# Mutating a nanobody against the helicase HrpB

Target, the bacterial ATP-dependent helicase HrpB: MEWDDAQGTLKAWRRLQIGLLTVKVQPLAKPSEDELHQAMLNGIRDKGLSMLNWTAEAEQLRLRLLCAAKWLPEYDWPAVDNESLLATLETWLLPHMTGVHSLRGLKSLDIYQALRGLLDWGMQQRLDSELPAHYTVPTGSRIAIRYHEDNPPALAVRMQEMFGEATNPTIAQGRVPLVLELLSPAQRPLQITRDLGAFWKGAYREVQKEMKGRYPKHVWPDDPANTAPTRRTKKYS

Starting nanobody, numbered sequentially along its chain: QVQLVESGGGLVQVGGSLRLSCVVSGSVSDLSILGWYRQAPGKRREMVADITFFGSTFYAGSVKGRFTISRDNAKKTSYLQMNNVKPEDTGVYYCRLRFDDSYWGQGTQVTVSS

A model of the two together, with the target as the first chain:
Amino acid sequence: MEWDDAQGTLKAWRRLQIGLLTVKVQPLAKPSEDELHQAMLNGIRDKGLSMLNWTAEAEQLRLRLLCAAKWLPEYDWPAVDNESLLATLETWLLPHMTGVHSLRGLKSLDIYQALRGLLDWGMQQRLDSELPAHYTVPTGSRIAIRYHEDNPPALAVRMQEMFGEATNPTIAQGRVPLVLELLSPAQRPLQITRDLGAFWKGAYREVQKEMKGRYPKHVWPDDPANTAPTRRTKKYS
Amino acid sequence: QVQLVESGGGLVQVGGSLRLSCVVSGSVSDLSILGWYRQAPGKRREMVADITFFGSTFYAGSVKGRFTISRDNAKKTSYLQMNNVKPEDTGVYYCRLRFDDSYWGQGTQVTVSS
Repeated sequence: MEWDDAQGTLKAWRRLQIGLLTVKVQPLAKPSEDELHQAMLNGIRDKGLSMLNWTAEAEQLRLRLLCAAKWLPEYDWPAVDNESLLATLETWLLPHMTGVHSLRGLKSLDIYQALRGLLDWGMQQRLDSELPAHYTVPTGSRIAIRYHEDNPPALAVRMQEMFGEATNPTIAQGRVPLVLELLSPAQRPLQITRDLGAFWKGAYREVQKEMKGRYPKHVWPDDPANTAPTRRTKKYS
Repeated sequence: QVQLVESGGGLVQVGGSLRLSCVVSGSVSDLSILGWYRQAPGKRREMVADITFFGSTFYAGSVKGRFTISRDNAKKTSYLQMNNVKPEDTGVYYCRLRFDDSYWGQGTQVTVSS
């Protein structure tokens, strides 16, 4: 059974052999679902994981698991590097392939759910508590954490929502500080920092001057570390 | 100590193209916002374009669609491709890096002539 790249479908042949001679080649009328699935997994191994529908949510889950193995190595996290995922397709992907018989069907698979199936309940809870998908900032806004393989995790948040804070938030049992990408009210990045307190005492002054000119209806305090956070303009504070 | 060195400025005809480069040296995190600002004589310095380490880009309205900012993280370099330039694009162009602190280059002159 072989993958036909031109049609994006599987072709199956049956061969009759007498000794070393191939006597007849004929197409299989209807391969079983198991035969189709095994051929599809072989196709994925040949073409790579990019054949699958990697949503942003699924990519972030994979990155969280890669980071978990790095930051909390005392726990038995599943291996989710490219090689490991390709080697274990029968374990994490195949159970979700019921009724899937084509390349188009592969793109419909929920990769996020398939990856979460690698974790038992206790490990899912540990991942969600120690490497959460979102962080709740002082204003109550739930903001997605951006995980990266070779860079610290980052939180993009409007600067005014971090007033009153003196230090960067942490995850993974306090082992990993979040880098803050501080945004304007219009969501333009103003500053990236790993040391919020030092930023408030230093580079914030230049940012404050610019923001008072561009956003005069917003509060831009002289002492942001001791000012209540807000999502609103001066009118509602 | 962080240093930013701009290059590629000069004279360019209206409708022409120019590419500015900014090389970052010194001990600074790869996680940064690299940007280009400009200042015409008698005017305030204004933002032209920003790019984050992850590739998100932001442009001033006056240059959107004509200028493209990019970065090469391995070379610690940002680029500003200026296409279809106009006389109002004349000014001194400054590279800026923002991570923990804010750092500026010395500036490079761009002059648009008809």

All structures and binding changes described here are computed predictions, not experimental observations.

## Round 1: position 100

Introduce glutamine in place of the binder's Asp100, in CDR3, and predicted binding declines. Aspartate hydrogen-bonds along the target's Ile192 to Asp195 stretch and forms a salt bridge with Arg194. Glutamine keeps the hydrogen bonds and adds contacts, but loses the salt bridge, while binder Phe53 leaves target Asn151. Extra contacts need not mean a better fit, and the starting design stays.

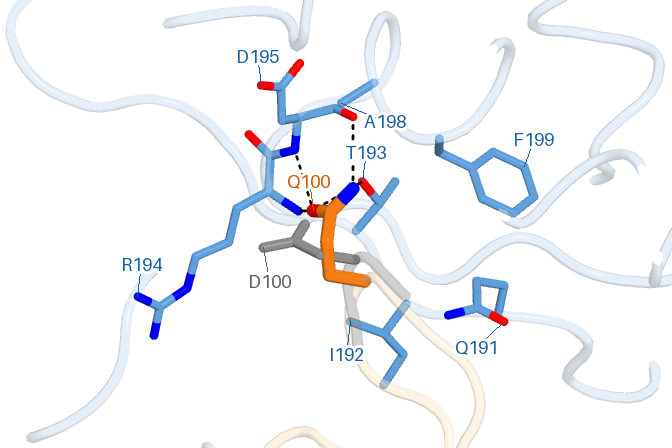
Glutamine in place of Asp100 near target Gln191 to Asp195, with the old side chain gray, the new one orange and target residues blue. Each close-up shows one of several predicted models, with close polar atoms joined by dashes; a bond that most other predictions lack is treated as absent in the text.

## Round 2: position 102

Modelling places glycine in place of Ser102 far below the best design so far. This CDR3 serine only grazes target Ala203 and Glu206, yet the mutant has no reliable pose. Glycine allows the backbone more freedom and may unsettle the loop.

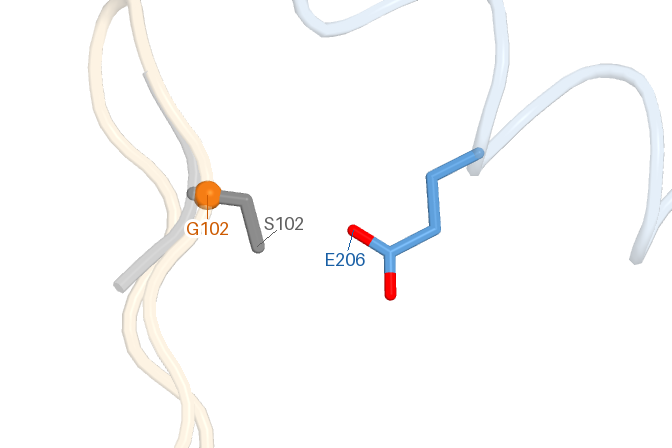
Glycine in place of Ser102, with target Glu206.

## Round 3: position 53

With aspartate in place of Phe53, the design is predicted to underperform the best so far. The CDR2 phenylalanine rests against target Asn151. Aspartate gives up that contact and brings a negative charge near target Glu181. Lost packing and repulsion probably outweigh a new backbone hydrogen bond from binder Asp100 to target Gln191.

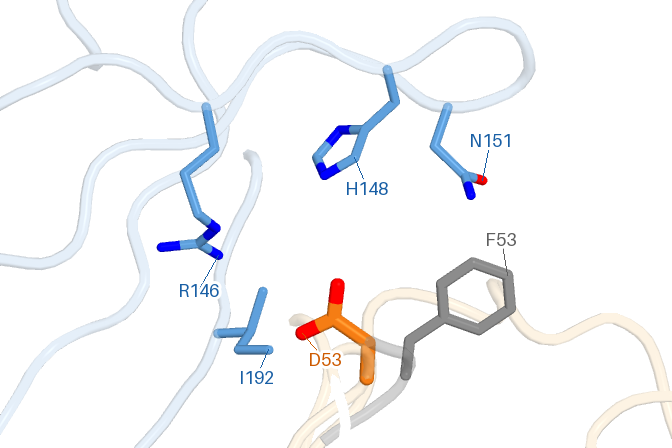
Aspartate in place of Phe53, with target Arg146, His148, Asn151 and Ile192.

## Round 4: position 54

In the mutant with serine in place of Phe54, predicted binding is diminished. The CDR2 ring lies against target Arg146 and His148, both good partners for an aromatic face. Serine makes no lasting contact, suggesting that it is too small to cover this surface.

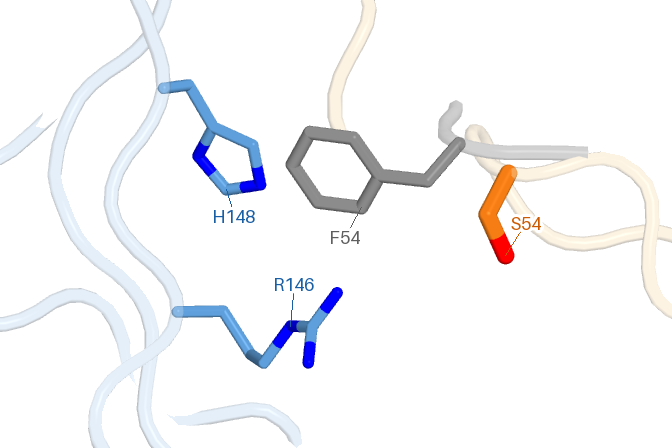
Serine in place of Phe54, with target Arg146 and His148.

## Round 5: positions 56 and 98

Introduce arginine in place of Ser56 together with lysine in place of Arg98, and predicted binding improves. In CDR2, serine has no stable contact, whereas arginine reaches target Ala156 and forms a salt bridge with Glu181. In CDR3, Arg98 touches target Gln191 and hydrogen-bonds to the backbone of Pro189 and Leu190, but sits near the like charge of Arg188. Lysine only brushes Leu190 and Gln191. Binder Ile33 also gains contact with target Leu190, and binder Asp100 with target Ala203.

The new salt bridge and reduced repulsion could both help, but this round cannot separate them. Both mutations are carried forward.

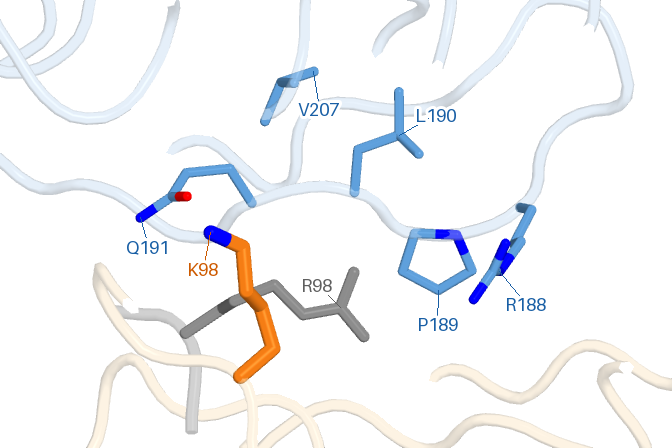
Lysine in place of Arg98, with target Arg188 to Gln191 and Val207.

## Round 6: position 102

On this new background, the computed standing of glycine in place of Ser102 is far below the best design so far. The serine now has no persistent target contact, yet replacing it again leaves no dependable pose. This points to a role in shaping CDR3.

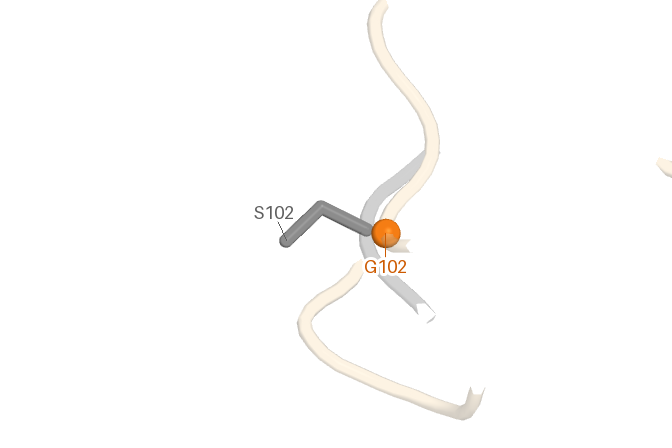
Glycine in place of Ser102, laid onto the earlier design's pose, with no target residue close enough to draw.

## Round 7: position 54

Carrying glutamine in place of Phe54, the design is expected to fall far short of the best so far. The ring by now contacts target His148, Pro152, Ala154, Val179 and Glu181, while glutamine merely skims Arg146 and His148. The pose shifts: binder Leu31 moves from target Ile192 and Thr193 to Asn151, Pro152 and Val179, and binder Asp30 loses its salt bridge with target Arg194. Like serine, polar glutamine seems a poor substitute for a broad hydrophobic ring.

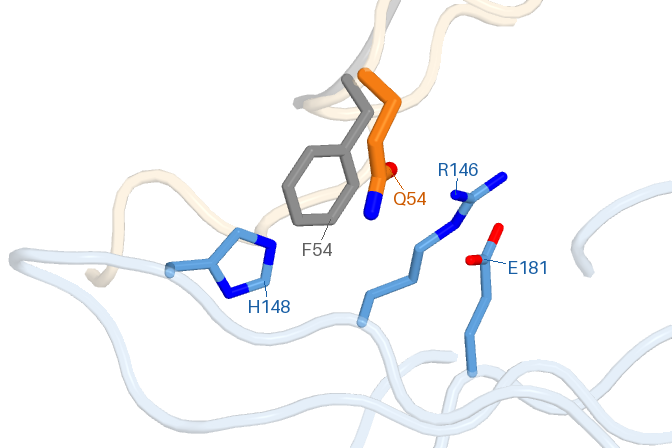
Glutamine in place of Phe54, with the old binder laid onto the new pose beside target Arg146, His148 and Glu181.

## Round 8: position 58

With methionine in place of Phe58, modelled binding is weakened. The CDR2 ring spans target Gln187, Arg188 and Pro189, but methionine touches only Arg188. Binder Arg56 also loses its salt bridge with target Glu181. A flat ring probably suits this target loop better than a flexible hydrophobic chain.

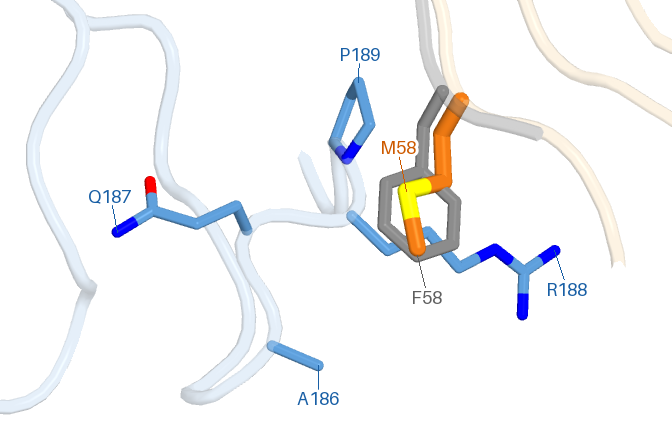
Methionine in place of Phe58, with target Ala186 to Pro189.

## Round 9: positions 32 and 56

Introduce glycine in place of Ser32 along with serine in place of Arg56, and predicted binding drops sharply. Either residue at position 32, in CDR1, has only marginal contact with target Ile192. Serine at 56 gives up arginine's contacts with target Ala156 and Glu181. The pose shifts, with binder Leu31 and Asp30 changing contacts as in round 7. The lost salt bridge, a looser CDR1 or both could be responsible.

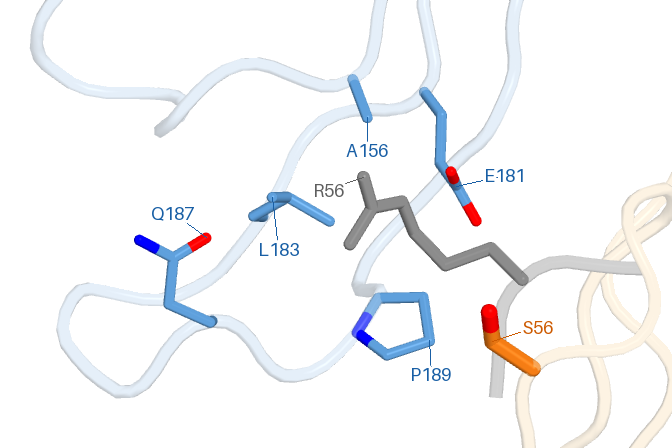
Serine in place of Arg56, with target Ala156, Glu181, Leu183, Gln187 and Pro189.

## Round 10: position 50

The prediction for asparagine in place of Asp50 lies far below the best design so far. This CDR2 aspartate forms a salt bridge with target Arg188. Asparagine is similar in size but neutral, and the mutant has no trustworthy pose, suggesting that the charge helps position the binder.

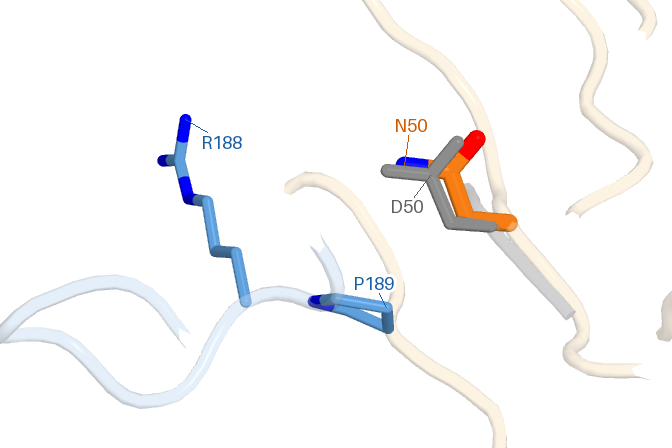
Asparagine in place of Asp50, with target Arg188 and Pro189.

## Round 11: position 58

With tyrosine in place of Phe58, the design is predicted to outperform the best so far. Both rings contact target Gln187, Arg188 and Pro189, so tyrosine preserves the coverage that methionine loses. Its hydroxyl may suit the polar surroundings, though the contacts do not explain the gain. Tyr58 is carried forward.

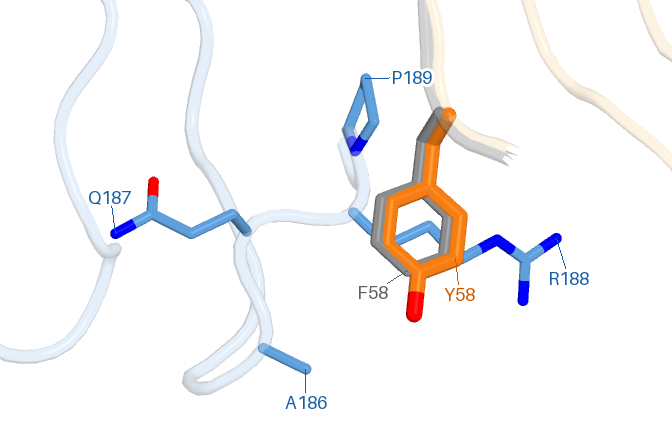
Tyrosine in place of Phe58, with target Ala186 to Pro189.

## Round 12: position 100

In the mutant with glutamine in place of Asp100, computed binding is diminished. Aspartate now hydrogen-bonds to target Gln191 and touches Ala203, whereas glutamine bonds along Gln191 to Asp195 in a shifted pose. Binder Arg96 gains a salt bridge with target Glu206, but binder Asp30 loses its own with target Arg194, and binder Leu31 leaves target Ile192 and Thr193 for Asn151 and Pro152. Glutamine may favor a less suitable placement of the binder.

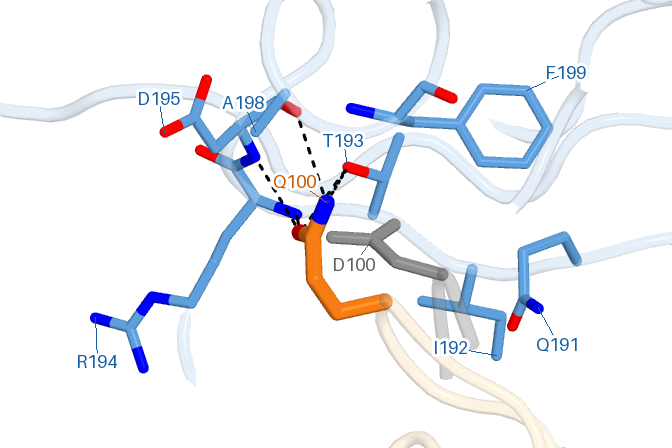
Glutamine in place of Asp100, with the old binder laid onto the new pose beside target Gln191 to Asp195.

## Round 13: position 55

Introduce aspartate in place of Gly55, and the result is a large predicted decline in binding. Neither residue keeps contact with the target, yet the pose shifts and binder Asp30 and Leu31 both lose target Arg194. Glycine may permit a CDR2 backbone shape that positions its neighbors, Phe54 and Arg56.

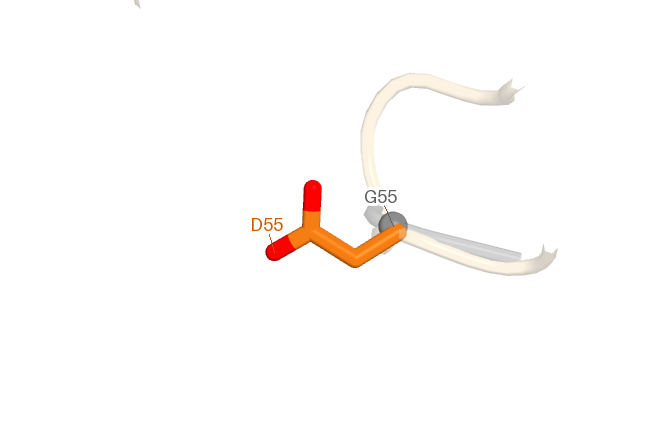
Aspartate in place of Gly55, with the old binder laid onto the new pose and no target residue close enough to draw.

## Round 14: position 28

Modelling puts serine in place of Val28 above the best design so far. Neither side chain at this CDR1 position has a lasting target contact. Elsewhere, binder Leu31 gains target Val179, Phe53 gains target Asn151, and the Phe99 backbone hydrogen-bonds to target Gln191. Other contacts disappear, including the salt bridge from binder Asp30 to target Arg194. The benefit is probably indirect, and Ser28 is carried forward.

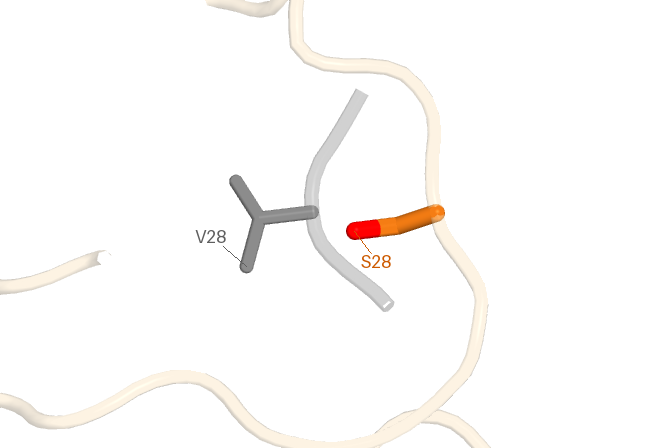
Serine in place of Val28, with no target residue close enough to draw.

## Round 15: position 100

Given leucine in place of Asp100, the design is predicted to roughly match the best so far. Aspartate rests against target Ala203, while leucine only grazes Ala203 and Gln191, and binder Lys98 loses its hydrogen bond to target Gln191. A negative charge appears dispensable here, so its loss alone is unlikely to explain the glutamine results. Asp100 stays.

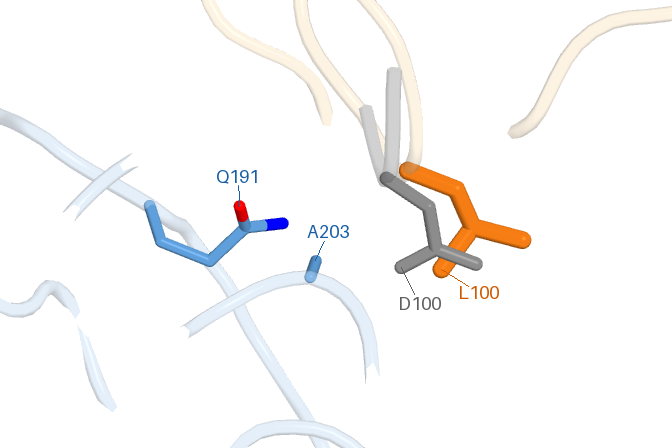
Leucine in place of Asp100, with target Gln191 and Ala203.

## Round 16: position 32

For the mutant with valine in place of Ser32, expected binding is reduced. Both residues make only glancing contact with target Ile192, and binder Arg56 even gains contact with target Leu183. The contacts do not account for the decline.

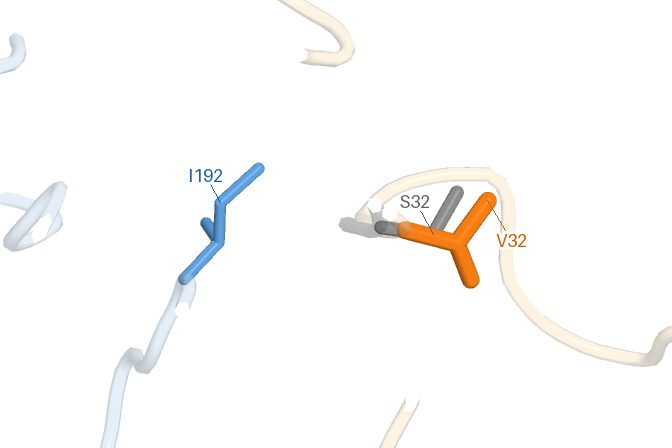
Valine in place of Ser32, with target Ile192.

## Round 17: position 32

Introduce glycine in place of Ser32, and predicted binding falls steeply. Serine only brushes target Ile192, but with glycine no credible pose emerges. This mutation alone could therefore have accounted for the decline in round 9. Since valine also fares poorly, serine's small polar side chain may support the shape of CDR1.

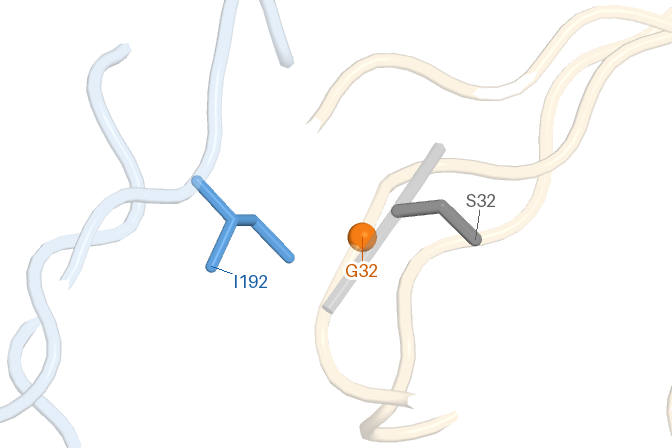
Glycine in place of Ser32, with target Ile192.

## The resulting design

The best design overall comes from round 14: QVQLVESGGGLVQVGGSLRLSCVVSGSSSDLSILGWYRQAPGKRREMVADITFFGRTYYAGSVKGRFTISRDNAKKTSYLQMNNVKPEDTGVYYCRLKFDDSYWGQGTQVTVSS

It carries Ser28, Arg56, Tyr58 and Lys98, has a confidently modelled interface, and is predicted to bind far better than the starting nanobody.

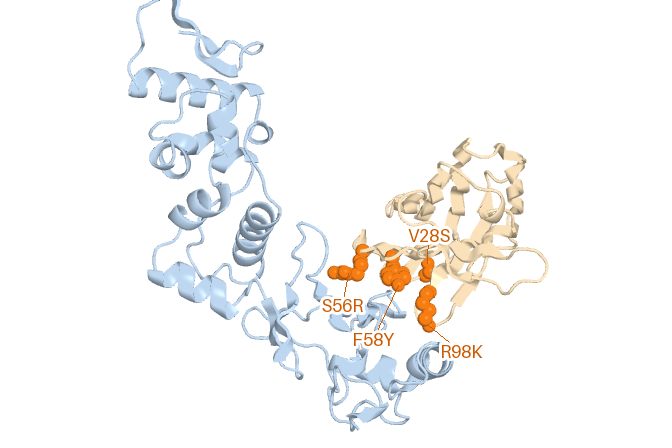
The whole final complex, with the target pale blue, the binder pale orange and the side chains that differ from the start as orange spheres.

## What HrpB wants from a binder

The predictions favor aromatic coverage from CDR2: Phe54 over the target's His148, Pro152, Ala154 and Val179, Phe53 against target Asn151, and Tyr58 along target Gln187 to Pro189. In CDR1, hydrophobic Leu31 and Ile33 meet target Val179 and the Pro189 to Ile192 stretch, although neither was varied. In CDR3, Lys98 and the Phe99 backbone hydrogen-bond to target Gln191.

They also favor complementary charges. Binder Arg56 pairs with target Glu181, though its benefit is never separated from that of Lys98. Binder Asp50 is preferred to asparagine, even though its salt bridge with target Arg188 is not among the final design's contacts.

The modelled results argue against small or polar replacements for Phe54, methionine at 58, an acid at 53 near target Glu181, and glutamine at 100, where leucine is tolerated. They favor serine at 28 and keeping Ser32, Gly55 and Ser102, residues that scarcely meet the target but may shape the loops that do.